A binder for this site on ribosomal RNA large subunit methyltransferase H, from Candidatus Kaiserbacteria, had a mixed surface to satisfy: greasy side chains bordered by acids, arginines and loop backbone. Covering such a patch means displacing water without stranding polar groups. All structures and outcomes here were computed, and none was measured.

The target: MQLHFMFGGGRFDADAAALGSDYEKRLARTEKVTIQLITSKEKDAVRRRDDESAKMLKAISDDDFVIVFDERGMRYTSEKFAQILSRAEANSMRVICIVGGAYGINDAVRSRANVLIAFGDMIFPHDLARIMVLEQAYRARSIASGSKYHHAG

The starting 72-residue minibinder, our first baseline: SSSSSSLLSEDVYEAMIEAIAVYLRRSASSGSSVSPRERNRTLIRLLRVYNDANDDPSKLPELEAMMAELRQ

A model of the two together, with the target as the first chain:
């Protein structure tokens, strides 16, 4: 399937970059994977959040299936997340996974989301959150692909 | 289950998430000497060991020890 990741803010911290690349490579073995960094020059927290959010929305097509990772979302098991991705694949949709920058995303992005997901009650550092999203996508696709491969054999 | 091949269980993942949350709360508290950069390095290393344990089950004791250390 097509998986597109939109990450608010700049590049990964050096310590995180290698691990993020490893998950991207793992996903790319079976999926069409792209990562887009959405940055802003705004210094004010609210203006930066809104500028990043507006740039994200501009890059989304009407046919995209949008998953936003945000503390206001629901908690999903890896199995439920795998089911969500498999349904999007069955409908030939590009899936966009969004993680906000340091100041999060705004309500316009939340309203565009087809699914809003939280890892838990804590706000995670955004480099950690980016890696966790990549890992969860890999786990979810491994769950789905493992089932398909076993049936094909 | 055929869908979960060599991946670590959901229980291990949930335990890792909880350990991270505990560590974040503690490292943000007064009395902590851990800088944000040091905190992030520790958490990135945890995720690396977690990733390795998905490929190599002999790494699971190391992951569990790290999670226990984060909770103390």
């Amino acid at each position: 399937m097509q998986l597109h990741f939109m990450f608010g803010g700049g590049r990964f911290d050096a310590d995180a970059a290698a691990l993020g690349s490893d998950y991207e490579k793992r996903l790319a073995r079976t999926e069409k994977v792209t990562i887009q960094l959405i940055t802003s020059k705004e210094k004010d927290a609210v203006r930066r959040r809104d500028d990043e959010s507006a740039k994200m929305l501009k890059a989304i097509s009407d046919d995209d299936f949008v998953i936003v990772f945000d503390e206001r979302g629901m908690r999903y098991t890896s199995e439920k997340f795998a089911q969500i991705l498999s349904r999007a694949e069955a409908n030939s949709m590009r899936v966009i996974c969004i993680v906000g920058g340091a100041y999060g995303i705004n309500d316009a992005v939340r309203s565009r989301a087809n699914v809003l997901i939280a890892f838990g009650d804590m706000i995670f550092p955004h480099d950690l959150a980016r890696i966790m999203v990549l890992e969860q996508a890999y786990r979810a696709r491994s769950i789905a692909s493992g089932s398909k491969y076993h049936h094909a054999g | 289950s055929s869908s979960s091949s060599s991946l670590l269980s959901e229980d291990v993942y949930e335990a890792m998430i909880e350990a991270i949350a505990v560590y974040l709360r503690r490292s943000a508290s007064s009395g902590s000497s851990v800088s944000p950069r040091e905190r992030n390095r520790t958490l990135i290393r945890l995720l690396r060991v977690y990733n390795d344990a998905n490929d190599d089950p002999s790494k699971l004791p190391e992951l569990e020890a790290m999670m226990a250390e984060l909770r103390q």

Round one combined p.Ser3Ala/p.Leu43Tyr/p.Tyr50Glu. Binder Ser3 had grazed target Gly146, Leu43 had rested on target Leu128, and Tyr50 had hydrogen-bonded to target Glu135 and Arg139. The trio left the predicted hold much looser than the baseline's. Tyr43 kept the Leu128 contact and Ala3 touched nothing steadily, while Glu50 bonded to target Tyr23 but sat near Glu135. Repulsion between those acids was plausible, though no mutation could be blamed individually.

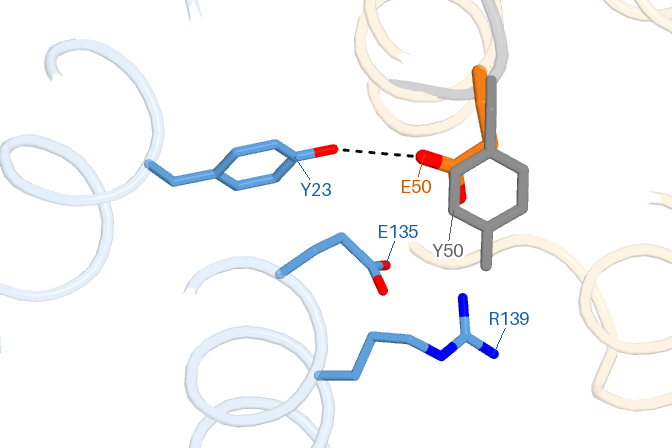
The p.Tyr50Glu site with target Tyr23, Glu135 and Arg139, showing the old side chain in gray, the new in orange and the target in blue. Each close-up shows one of several predicted models, with close polar atoms joined by dashes; the text counts only contacts that most of the models share.

Next, p.Glu10Phe replaced a helix 2 glutamate that hydrogen-bonded to the side chain and backbone of target Ser78. The substitution reduced predicted affinity. The ring lay against target Thr77, which probably could not repay the lost hydrogen bonds.

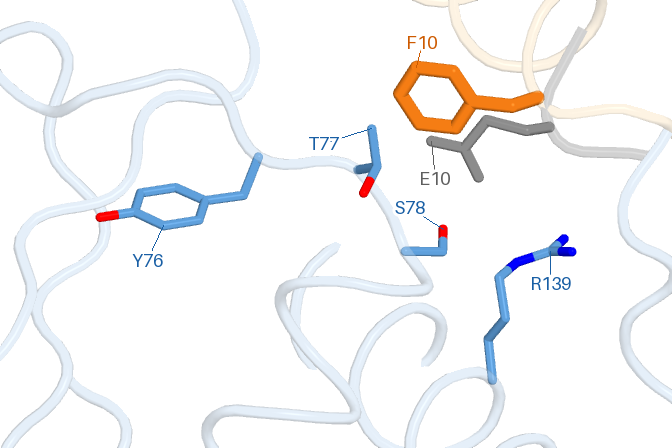
The p.Glu10Phe site with target Thr77, Ser78 and Arg139.

The p.Arg25Met mutation changed a helix 2 residue leaning on target Met122. Neither baseline nor variant was the better predicted binder. Methionine kept that contact, suggesting that arginine's charge had contributed little.

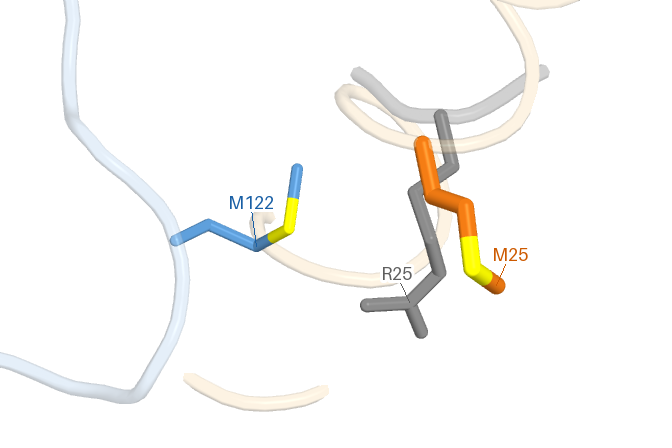
The p.Arg25Met site with target Met122.

For p.Ser3Met, at the helix 1 serine that brushed target Gly146, the short version was likely no change in predicted binding. The longer side chain found no lasting partner.

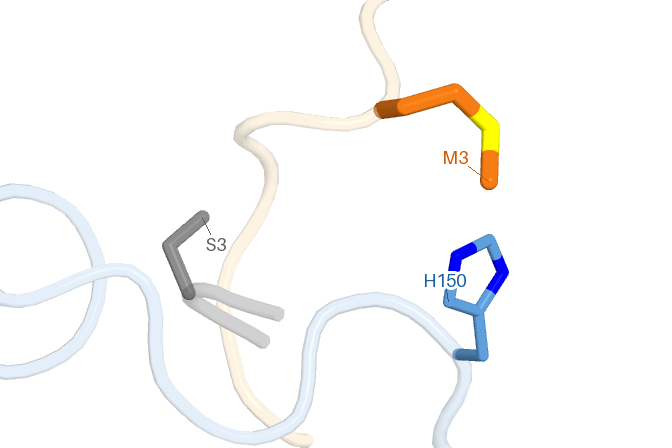
The p.Ser3Met site near target His150, with the old binder laid onto the new pose.

Round five tried p.Met16Arg, at a helix 2 position without a steady target contact. It tightened the predicted hold and became the baseline. Arg16 formed a salt bridge with target Glu135, apparently putting an idle position to work against a complementary charge. Binder Leu7, Tyr13 and Leu24 also picked up contacts with target Ser142, Gln136 and Met122, respectively.

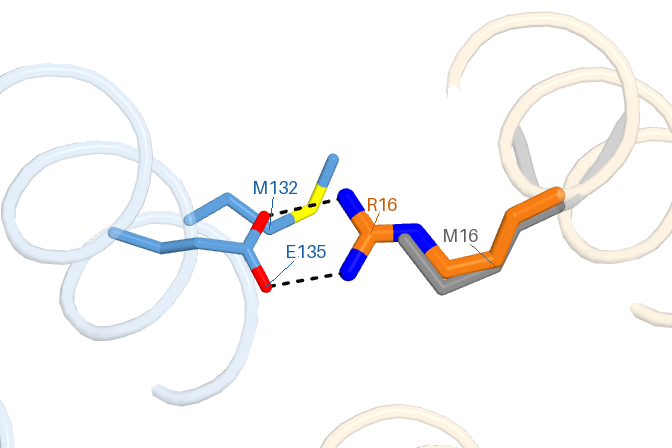
The p.Met16Arg site with target Met132 and Glu135.

Then p.Tyr50Phe removed the hydroxyl from a helix 3 ring that now simply lay against target Glu135. This sharply reduced predicted affinity, and no reliable placement of the binder emerged. The contacts did not explain so large a loss.

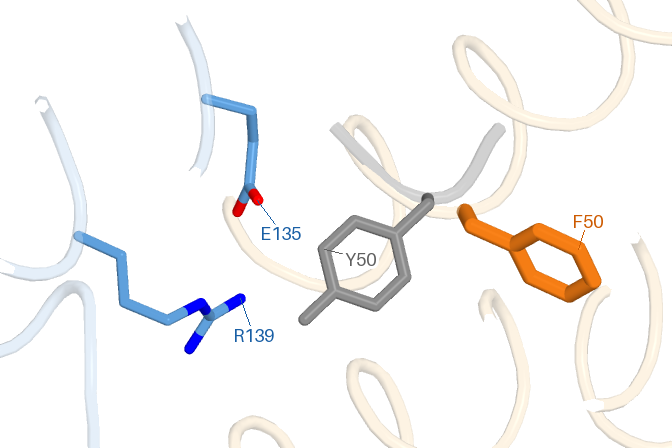
The p.Tyr50Phe site with target Glu135 and Arg139.

With p.Ala21Pro, proline replaced a helix 2 alanine that only skimmed target Met122. The baseline was by far the better predicted binder, and the variant's position on the target was uncertain. Proline lacks a backbone amide hydrogen and may have distorted the helix.

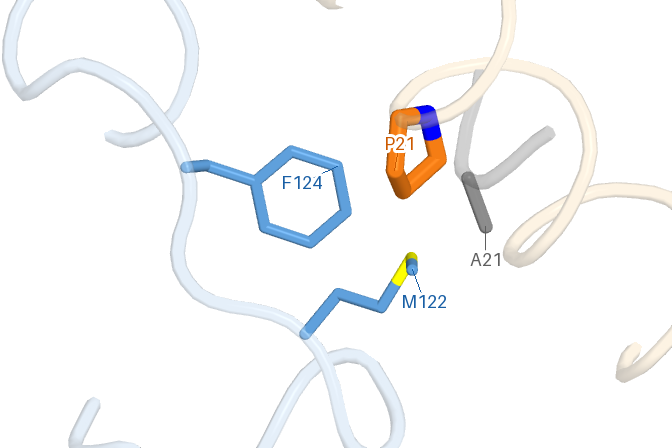
The p.Ala21Pro site with target Met122 and Phe124.

The same alanine was changed in p.Ala21Glu. Here the prediction was better binding, and the variant became the baseline. Glu21 nestled against target Gly120, Met122 and Phe124 and hydrogen-bonded to the backbone of Asp121 and Met122. A carboxylate is well suited to accepting bonds from loop amides, which probably outweighed having the acidic Asp121 nearby.

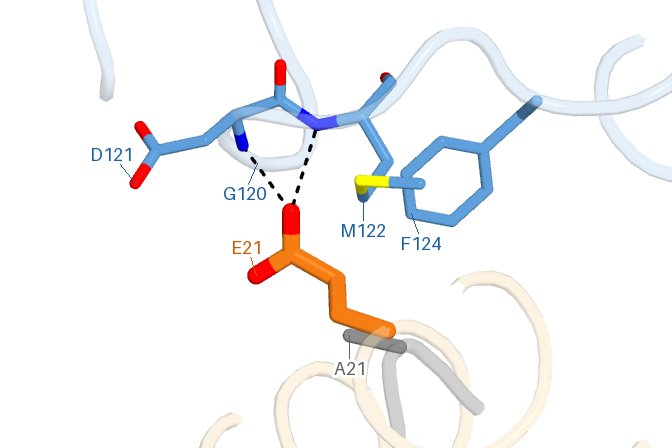
The p.Ala21Glu site with target Gly120, Asp121, Met122 and Phe124.

In round nine, p.Asn51Asp altered a helix 3 residue that touched target Leu19 and hydrogen-bonded to target Asp22 and Tyr23. The predicted hold stayed as it was. Asp51 kept the Tyr23 bond and paired with target Arg26, but the Asp22 bond disappeared, as did binder Asp55's own bridge to Arg26. It looked like an even trade.

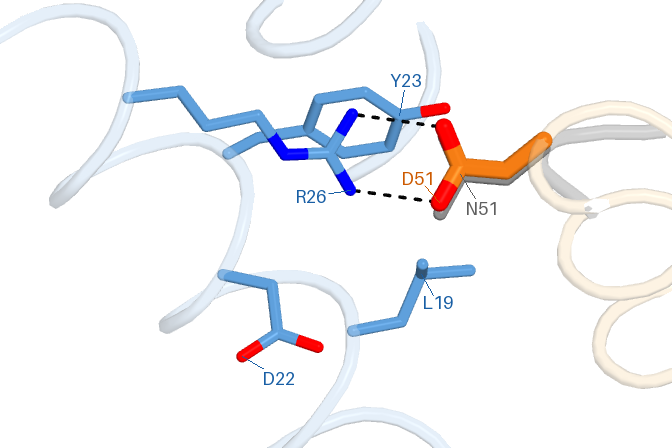
The p.Asn51Asp site with target Leu19, Asp22, Tyr23 and Arg26.

Helix 2 then received p.Tyr13Arg/p.Leu24Tyr/p.Arg25Gln. Tyr13 had rested on target Gln136 and Arg139, Leu24 on target Met122, Phe124 and Pro125, and Arg25 on Met122. The combination greatly reduced predicted affinity. Arg13 bonded to target Ser78 and Gln136 but brought positive charge close to Arg139, Tyr24 lost Phe124, and Gln25 made no steady contact. Repulsion and poorer packing may both have contributed.

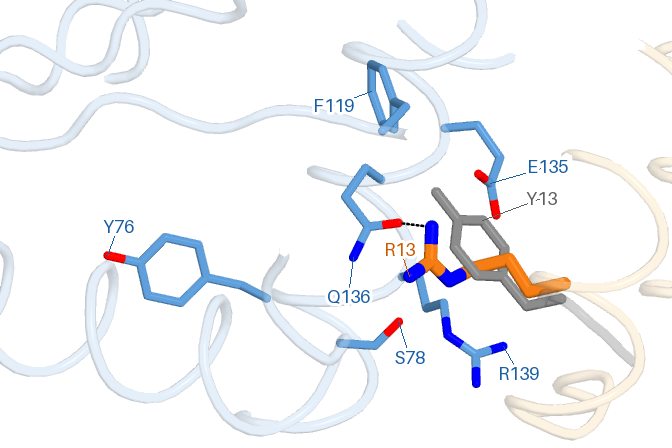
The p.Tyr13Arg site with target Ser78, Glu135, Gln136 and Arg139.

The p.Glu21Lys mutation reversed the charge on the residue bonded to the backbone of target Asp121 and Met122. The baseline was much the better predicted binder, and the variant had no dependable pose. Lysine cannot accept hydrogen bonds from amides, so the attachment to the loop was presumably lost.

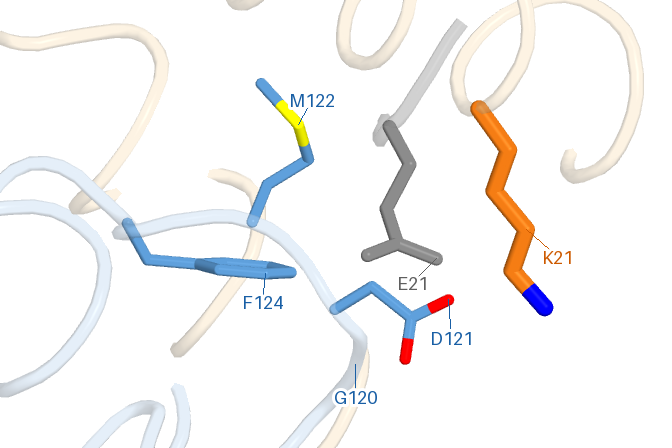
The p.Glu21Lys site with target Gly120, Asp121, Met122 and Phe124, the variant laid onto the earlier design's pose.

For p.Ile20Tyr, at a helix 2 residue seated on target Phe124 and Met132, the forecast was far worse binding. Tyr20 kept both partners and reached target Leu128, while binder Tyr50 lost touch with target Glu135. The bulky, hydroxyl-tipped ring may have been too much for this greasy spot, disturbing the fit elsewhere.

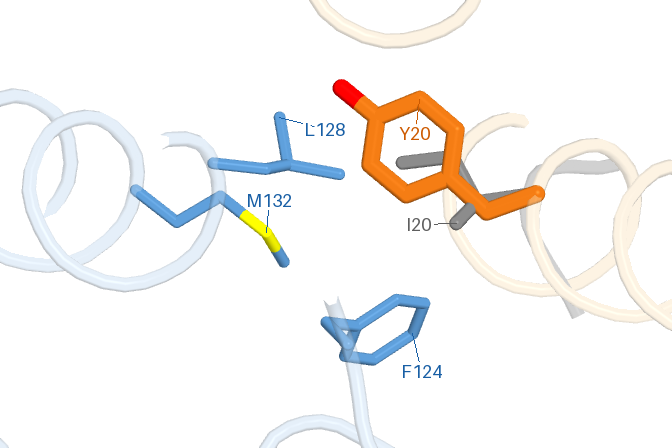
The p.Ile20Tyr site with target Phe124, Leu128 and Met132.

Round thirteen, p.Leu24Met, revisited the leucine covering target Met122, Phe124 and Pro125. The predicted hold was essentially unchanged. Methionine, similar in size and also nonpolar, covered the same residues.

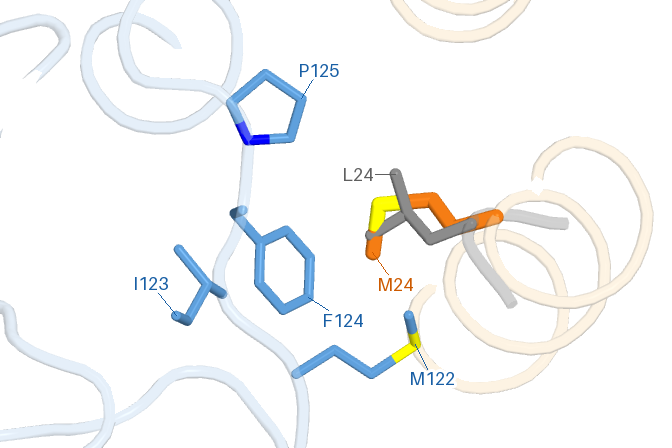
The p.Leu24Met site with target Met122, Phe124 and Pro125.

Helix 3 then received p.Asn40Asp/p.Tyr50Phe/p.Asn51Arg. Asn40 had touched target Pro125, Tyr50 target Glu135, and Asn51 target Leu19, Asp22 and Tyr23. Together they enhanced predicted affinity, and all were carried into the baseline. Asp40 stayed on Pro125, and Phe50 scarcely reached Glu135. Arg51 stretched along target Leu19, Tyr23 and Arg26 and formed a salt bridge with Asp22, despite Arg26's like charge. Binder Ile20 and Ile44 also gained packing on target Leu128. The new bridge was an attractive explanation, but it was never isolated. Since p.Tyr50Phe alone had been so costly, its effect apparently depended on the surrounding sequence.

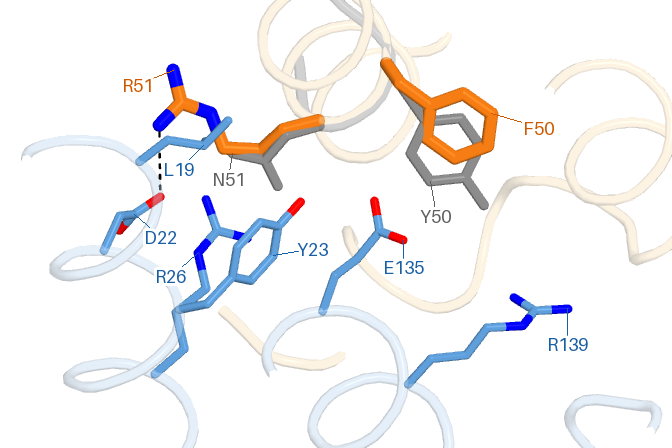
The p.Asn51Arg/p.Tyr50Phe sites with target Leu19, Asp22, Tyr23, Arg26, Glu135 and Arg139.

With p.Ser3Val, the serine being replaced now lay just within reach of target Tyr149. Neither version was predicted to bind better. Valine made no persistent contact, consistent with a peripheral position.

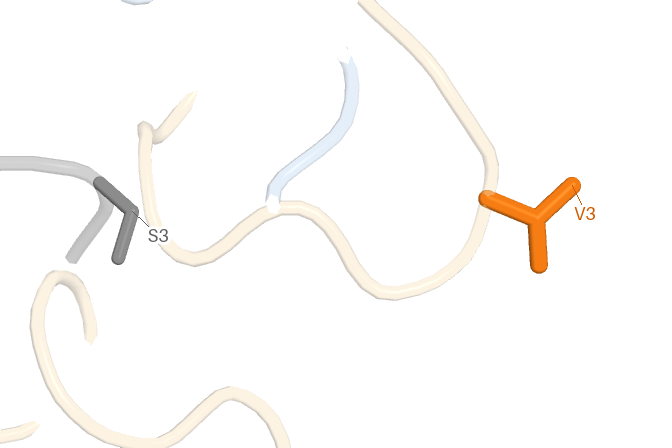
The p.Ser3Val site, the old binder laid onto the new pose, with no target residue close enough to draw.

The p.Ile20Thr mutation shrank the side chain lying on target Phe124, Leu128 and Met132. The verdict was likely no change in predicted binding. Thr20 retained only Phe124, and packing shifted nearby, with binder Leu24 gaining that ring and Ile17 losing it. The position seemed to tolerate a smaller branched residue more readily than an aromatic one.

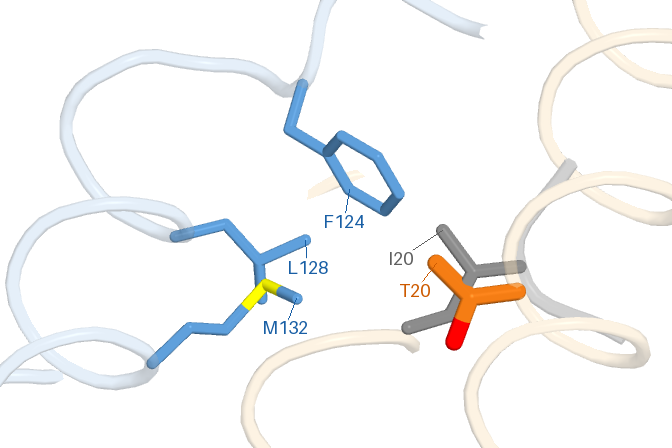
The p.Ile20Thr site with target Phe124, Leu128 and Met132.

The best design overall carried p.Met16Arg/p.Ala21Glu/p.Asn40Asp/p.Tyr50Phe/p.Asn51Arg. It was predicted to bind far better than the start, with a confidently modelled interface.

Its sequence: SSSSSSLLSEDVYEARIEAIEVYLRRSASSGSSVSPRERDRTLIRLLRVFRDANDDPSKLPELEAMMAELRQ

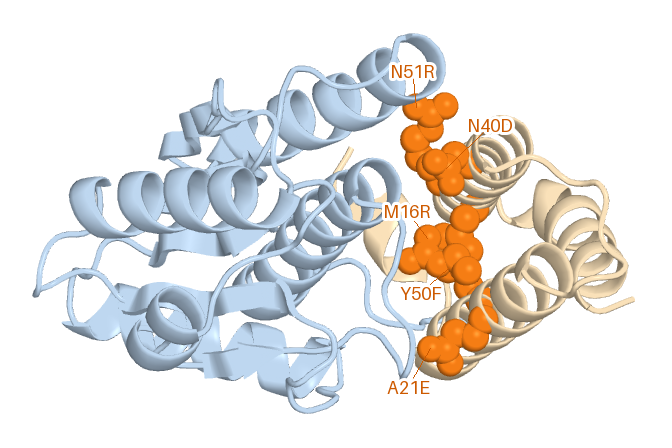
The whole final complex, target in pale blue and binder in pale orange, with side chains that differ from the start as orange spheres.

Taken together, the predictions favored a compact nonpolar center with well-matched polar groups around it. Binder positions 17, 20, 24, 43, 44 and 47 carried aliphatic side chains over the target patch that included Met122, Phe124, Pro125, Leu128, Ile131 and Met132, with methionine acceptable at 24 and threonine at 20. The best-supported polar choices were Glu10 for target Ser78, Arg16 for target Glu135, and Glu21 for the backbone of target Asp121 and Met122. Arg51 facing target Asp22 was favored as part of a combination, flanked by salt bridges from binder Arg41 to target Asp15 and binder Asp55 to target Arg26. Positions 3 and 25 accepted the single changes tried. The predictions argued against phenylalanine at 10, tyrosine at 20, proline or lysine at 21, and removing the Tyr50 hydroxyl on its own. More tentatively, they discouraged an acid at 50 beside target Glu135 or a base at 13 beside target Arg139.